The target is ribosomal protein S8 from Alveolata: MQHACEMVVALLRTKALEQRTVYTPLSVQILDLLTREGYIRGFRVEGIKIRILLKQYQGAPVIRNVRVVSKPSRDIWLLPHELKHRTRFNTGLWIMQTPVGVISHRDCIEMGVGGKVLFAVNNGYQHWC

The starting antibody Fv, numbered sequentially along its heavy (H:) and light (L:) chains, was: VH: EVQLVESGGGLVQPGGSLRLSCAASGLTISDKLMRWVRQAPGKGLEWVSLIVSRGRTFYADSVKGRFIISRHNSKNILYLQMNSLRAEDTAVYFCARLDEHFSMDVWGQGTAVTVSA VL: DIQLTQSPSFLSASVGDRVTITCRASQGNKHFFAWYQQKPGRAPKLLIYAADRLHSGVPSRFSGSGSGTVFTLTISSLQPEDFATYYCQQASLGTVTFGQGTKLEIK

Predicted structure:
């Protein structure tokens, strides 16, 4: 969890087109979701490291804001109806850890599964509401 | 009253195929998480397959590539197509509905499958 | 892989006894942890979900608890209809696991 927080927060700081991080199973699942959602171009596992291909829009990183939601001392677990209510105006991405994998809040609502809210990300260009 | 009724079990030779059915009443299976669970004679419970809302499917490693979970929404029937059957697939097969906590709150009574030469 | 180990595997008790069954998880997740009761020749029935919540229609003598990696099912005053096999179950990321079962018999 702490490595995943450091990895995601580090994506905010770089103007580079690539970044490296240490491999963990959770990190791969988060990066796969970010790729599918269009926040990064992709990633490649290289031994014990991951090479992340970053994405920019109009000269700025696509990932503009990250909020760590669940902490080691306090987890935030939401059912699908709670997610639907809390994200009804959200144009960004809530990253959810569930029994069926790391998936978006939208997938949780559609599939009818609950889970742990890890992160909320957006591109800062759109409203959070 | 919510009910699940399995059918289609029987005796089959190794390498053969069977299709199990789970007919639902009192619930609409297209909106639900549905699971197949099996129990070998004298043994514990083992999960087999899961289908979630919108039709994504998941399988236990022991059956991946051989079994296919599906459903027919208008008939309200869940299926388990079992191919390339082996002796270790011999079990009673249950279908179950999952709630939002991934707990199986409705179970069918099971259908027996025996794989024997 | 998440592993669930139930203890004891076999328990003999008298009507009226208080019994406790323990399930130890290699990684715990109380939000997706459940207990089931199964009688011979019958389908399992859900007793407890989310580690400590009683399923509708289950007698109040059943209770569940758990923190971290250790979860318990308690029957406060055993009744004749409670003699069955009990299973714990946990759904985790990418896997679902059952305990091996605890057979509870009349002494």

All structures and outcomes here are model predictions, untested by experiment.

## Variant 1

The interface after H:H101->W/L:S92->G was predicted to be more stable, and this variant became the current lead. The histidine had packed against only L79 of the target (whose residues carry no prefix), whereas tryptophan also reached W77 and G114. L:92 grazed P99 both before and after. The broader ring seemed the likelier source of the gain, though it was not tried alone.

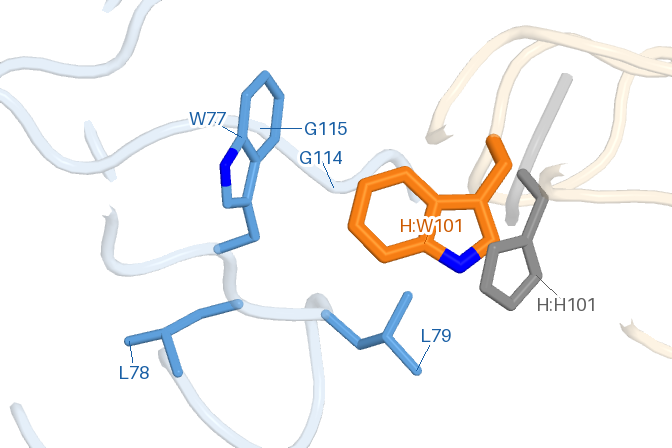
H:H101->W beside W77, L79 and G114, with the old side chain gray, the new one orange and the target blue. In every panel, a dashed line is a polar contact in that particular model; the text follows the consensus of the predictions, so the two can differ.

## Variant 2

H:D31->N/L:L93->E improved predicted binding and was carried forward. Both positions touched the target only lightly, H:31 at E110 and M111, L:93 around P99. Removing a negative charge near E110 may have eased repulsion. Elsewhere, H:V52 gained packing on V100, and H:R56 formed a hydrogen bond to that residue's backbone.

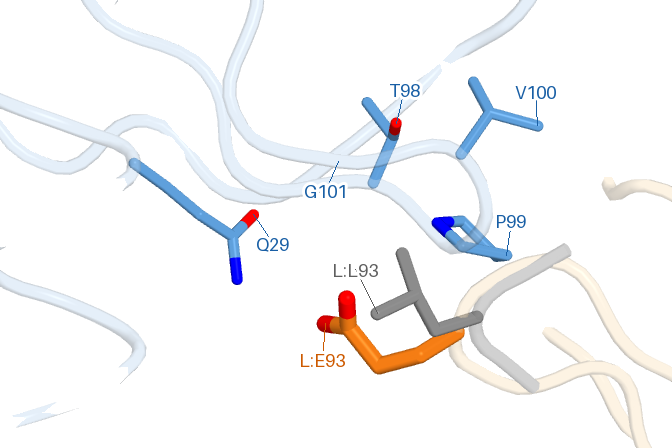
L:L93->E near Q29, T98, P99 and G101.

## Variant 3

The computed outcome of H:N31->Y/H:L33->Y was a loss, so the current lead stayed. H:Y31 remained peripheral. H:Y33 kept the leucine's contacts with M111 and V113 and added V100, but H:V52 lost both V100 and M111. The bulkier ring may simply have displaced its neighbor.

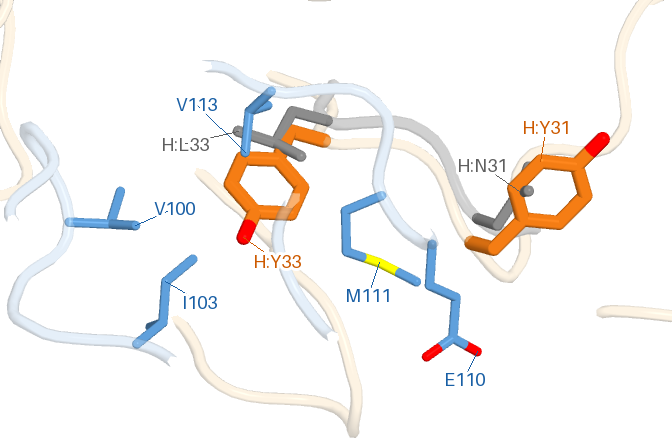
H:L33->Y/H:N31->Y with V100, E110, M111 and V113.

## Variant 4

The modelled interface after H:F58->I/H:W101->H was less stable. Isoleucine failed to maintain the phenylalanine's packing on V100, and restoring histidine at H:101 gave up W77 and G114, leaving only L79. Both mutations reduced nonpolar contact, so either could have contributed.

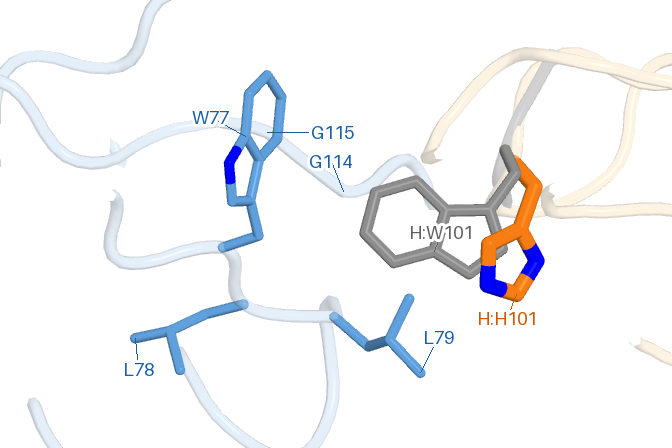
H:W101->H beside W77, L79 and G114.

## Variant 5

H:F58->Y/L:N29->L reduced predicted binding relative to the current lead. Tyrosine kept the packing on V100 and added a hydrogen bond to its backbone, but H:V52 lost hold of V100, and L:29 lost its faint contact with W77. A new hydrogen bond need not pay off, since polar groups must shed water to form it.

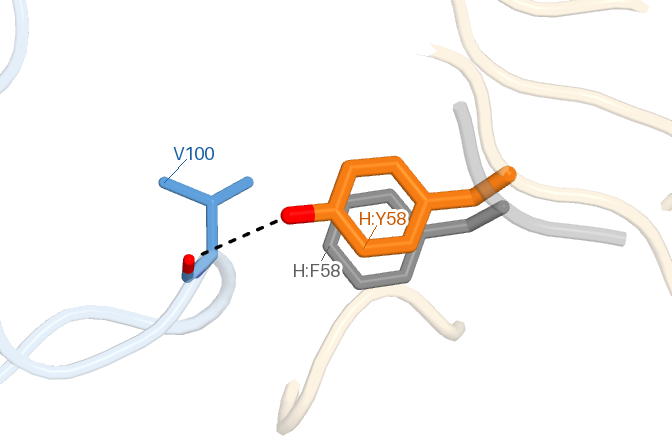
H:F58->Y next to V100.

## Variant 6

For H:F102->W/L:H31->N, the predicted result was poorer engagement. Tryptophan retained the phenylalanine's contacts with T98, P99, V100 and V113 and hydrogen-bonded to the G114 backbone. L:N31 still packed on W77 but lacked the histidine's hydrogen bond. Although H:R54 gained packing on E110, H:V52 and H:R56 released V100, and H:W101 left G114, suggesting that the larger ring disturbed its surroundings.

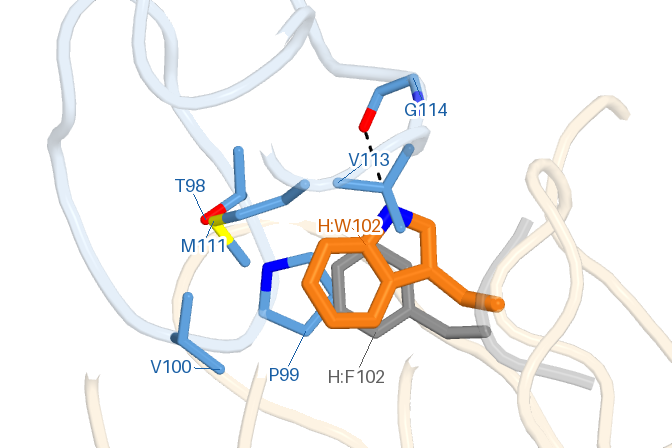
H:F102->W among T98, P99, V100, V113 and G114.

## Variant 7

The interface after H:E100->Y/L:A91->V was predicted to be less stable. Tyrosine preserved packing on L79 and P80 and the backbone hydrogen bond with G114, while adding G112. Valine packed on P99 as alanine had. H:F102 lost T98, but the contacts did not clearly explain the setback.

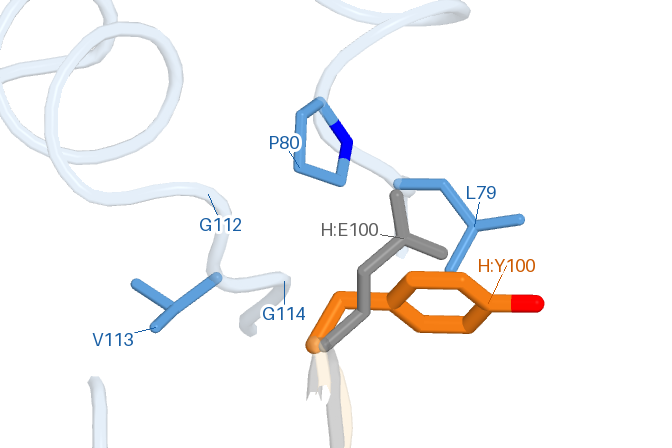
H:E100->Y with L79, P80, G112 and G114.

## Variant 8

H:L50->G/H:R56->Y lowered expected binding. Glycine removed a light contact with V100, while tyrosine gave up the arginine's hydrogen bond to the V100 backbone and merely brushed R36. Both mutations thus withdrew support from the same target loop, a plausible reason for the decline.

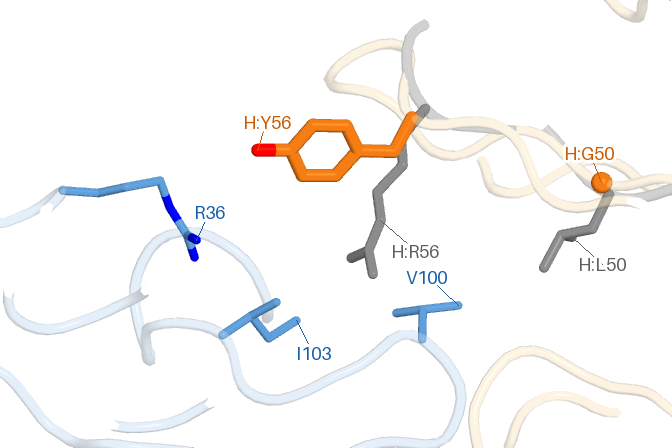
H:R56->Y/H:L50->G near R36 and V100.

## Variant 9

The modelled outcome of H:F58->Y/H:W101->L was a loss. H:Y58 again hydrogen-bonded to the V100 backbone. Leucine at H:101 reached L79 but neither W77 nor G114, and H:E100 lost its packing on L79. Histidine had fallen similarly short, suggesting that this site needed tryptophan's breadth as well as hydrophobicity.

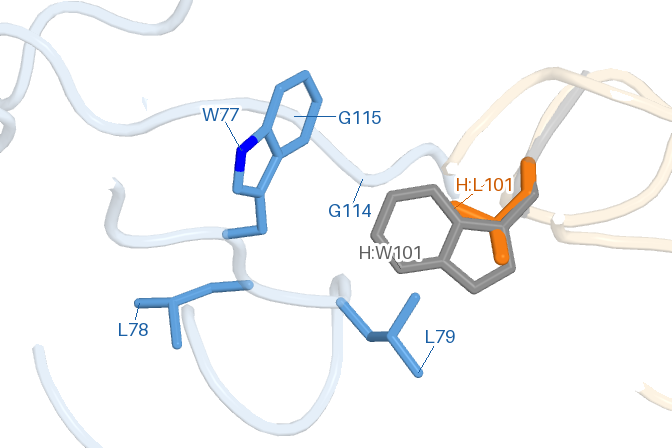
H:W101->L beside W77, L79 and G114.

## Variant 10

The interface after H:S53->N/H:R56->V/H:E100->D was predicted to be much less stable. The antibody shifted on the target. H:N53 and H:V56 packed on M111, the former adding a backbone hydrogen bond, but the arginine's bond to V100 disappeared. The shorter aspartate kept L79 while losing P80 and the backbone bond with G114. H:L33 and H:V52 also lost packing, so the new contacts apparently could not compensate.

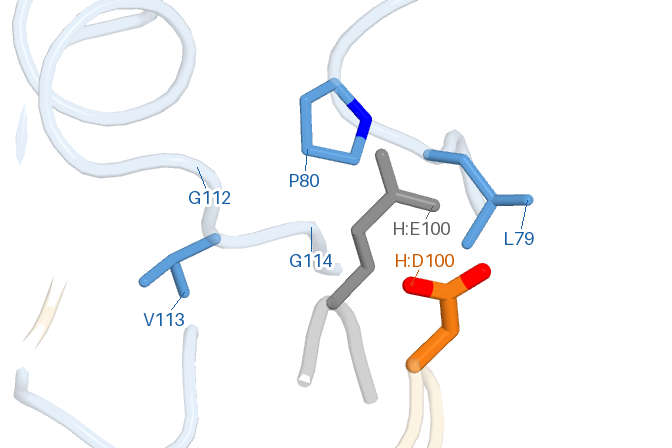
H:E100->D with L79, P80 and G114.

## Variant 11

H:L33->M/H:S53->L/H:R54->K sharply reduced predicted binding. Methionine only skimmed M111 and V113, where leucine had packed, and lysine touched E110 without the arginine's salt bridge. H:L53 gained packing and a backbone hydrogen bond at M111, but the pose moved, breaking the bonds to the V100 and G114 backbones. As in variant 10, a closer grip on M111 seemed to come at the expense of these anchors.

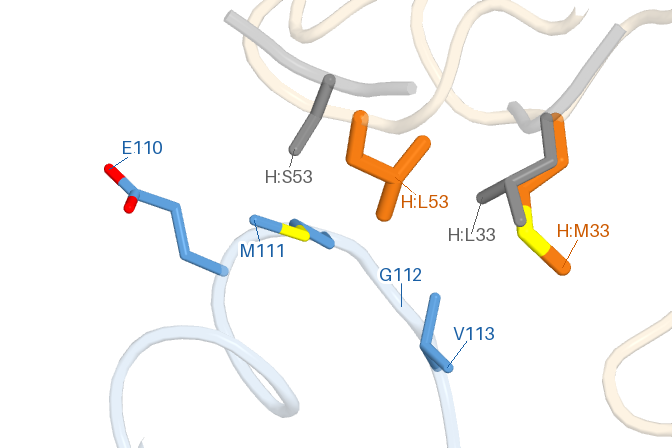
H:L33->M/H:S53->L near E110, M111 and V113, with the old binder laid onto the new pose.

## Variant 12

The computed outcome of H:S53->N/H:D99->H/L:A91->D was an improvement, and this became the current lead. Serine had only grazed M111; asparagine packed on it and hydrogen-bonded to D107 and E110, as suits an amide facing an acidic helix. H:99 stayed in light contact with G112 and V113, and L:91 still packed on P99.

H:K32 engaged M111 and the E110 backbone, and H:E100 added a backbone bond with G112. These gains apparently outweighed losing the H:R54 salt bridge to E110, H:V52 packing on M111 and H:E100 packing on P80. H:S53->N had also appeared in variant 10, so any benefit probably depended on its companions.

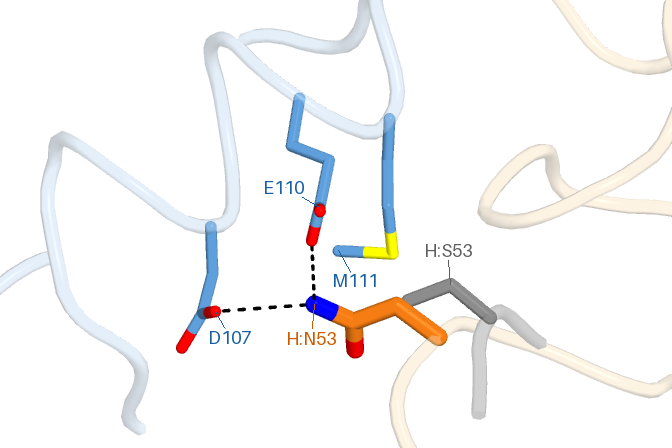
H:S53->N facing D107, E110 and M111.

## Variant 13

The modelled interface after H:W101->Y/H:F102->H was far less stable. Tyrosine held only L79, whereas tryptophan had also covered W77, L78 and G114. Histidine bonded to the G114 backbone but surrendered T98 and V100. The pose shifted, and H:N31 and H:K32 lost contacts with the helix. These smaller, more polar rings seemed unable to cover the largely nonpolar surface.

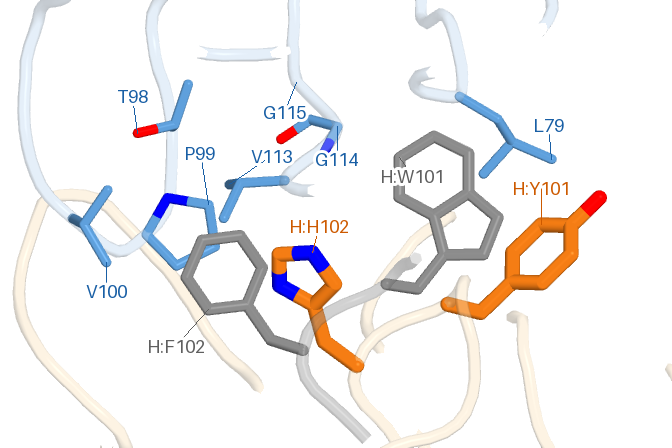
H:F102->H/H:W101->Y with L79, T98, P99, V100, V113 and G114.

## Variant 14

H:L50->F/H:F102->L greatly reduced predicted binding. The added ring at H:50 still made only marginal contact with V100. Leucine at H:102 kept P99 but lost T98, V100 and V113, probably because it could not span both target loops. Despite new packing elsewhere, H:N31 and H:K32 again lost contacts with the helix.

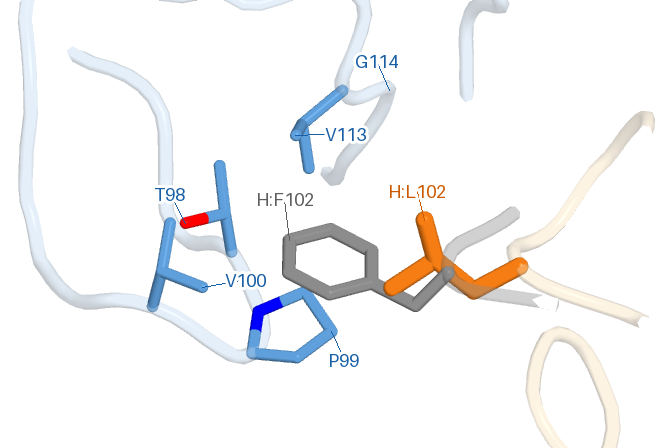
H:F102->L among T98, P99, V100 and V113.

## Variant 15

The predicted outcome of H:F102->L/L:F32->M was a large loss. Methionine preserved the packing of L:F32 on W77 and P99, while H:L102 again held only P99 and the same helix contacts were lost. Seeing this pattern with different partner mutations pointed to H:F102->L as the likely cause, without isolating it.

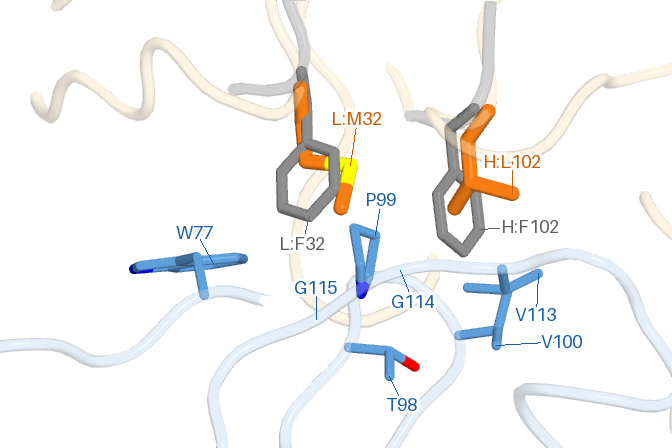
H:F102->L/L:F32->M with W77, T98, P99, V100 and V113.

## What the target wants from a binder

The best design was variant 12, which combined its own mutations with those of variants 1 and 2. It had a confidently modelled interface and was predicted to bind far better than the start.

Its sequence was: VH: EVQLVESGGGLVQPGGSLRLSCAASGLTISNKLMRWVRQAPGKGLEWVSLIVNRGRTFYADSVKGRFIISRHNSKNILYLQMNSLRAEDTAVYFCARLHEWFSMDVWGQGTAVTVSA VL: DIQLTQSPSFLSASVGDRVTITCRASQGNKHFFAWYQQKPGRAPKLLIYAADRLHSGVPSRFSGSGSGTVFTLTISSLQPEDFATYYCQQDGEGTVTFGQGTKLEIK

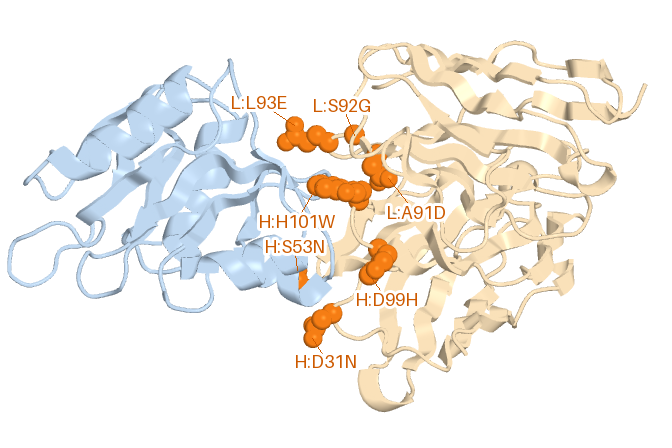
The whole final complex, with the target pale blue, the binder pale orange and side chains that differ from the start as orange spheres.

The predictions favored an aromatic center: tryptophan at H:101 across W77, L78, L79 and G114, and phenylalanine at H:102 bridging T98, P99 and V100 to V113. Around it, nonpolar side chains covered M111 and V113 (H:L33), V100 (H:V52 and H:F58), and W77 and P99 (L:F32), with L:H31 also lying against W77.

At the acidic helix, they favored hydrogen-bond donors and positive charge. H:N31, H:K32 and H:N53 engaged E110, while H:N53 also bonded to D107 and H:R54 formed a salt bridge with it. The target's loop backbones offered further anchors: V100 for H:R56, G112 and G114 for H:E100, and P99 for L:G94.

The predictions argued against shrinking H:101, replacing H:F102 with either a smaller or a larger residue, adding bulk at H:33, or trading backbone anchors for more contact with M111. Because mutations always came in combination, these preferences remained inferences. Across the variants, a new contact was most promising when the surrounding packing survived.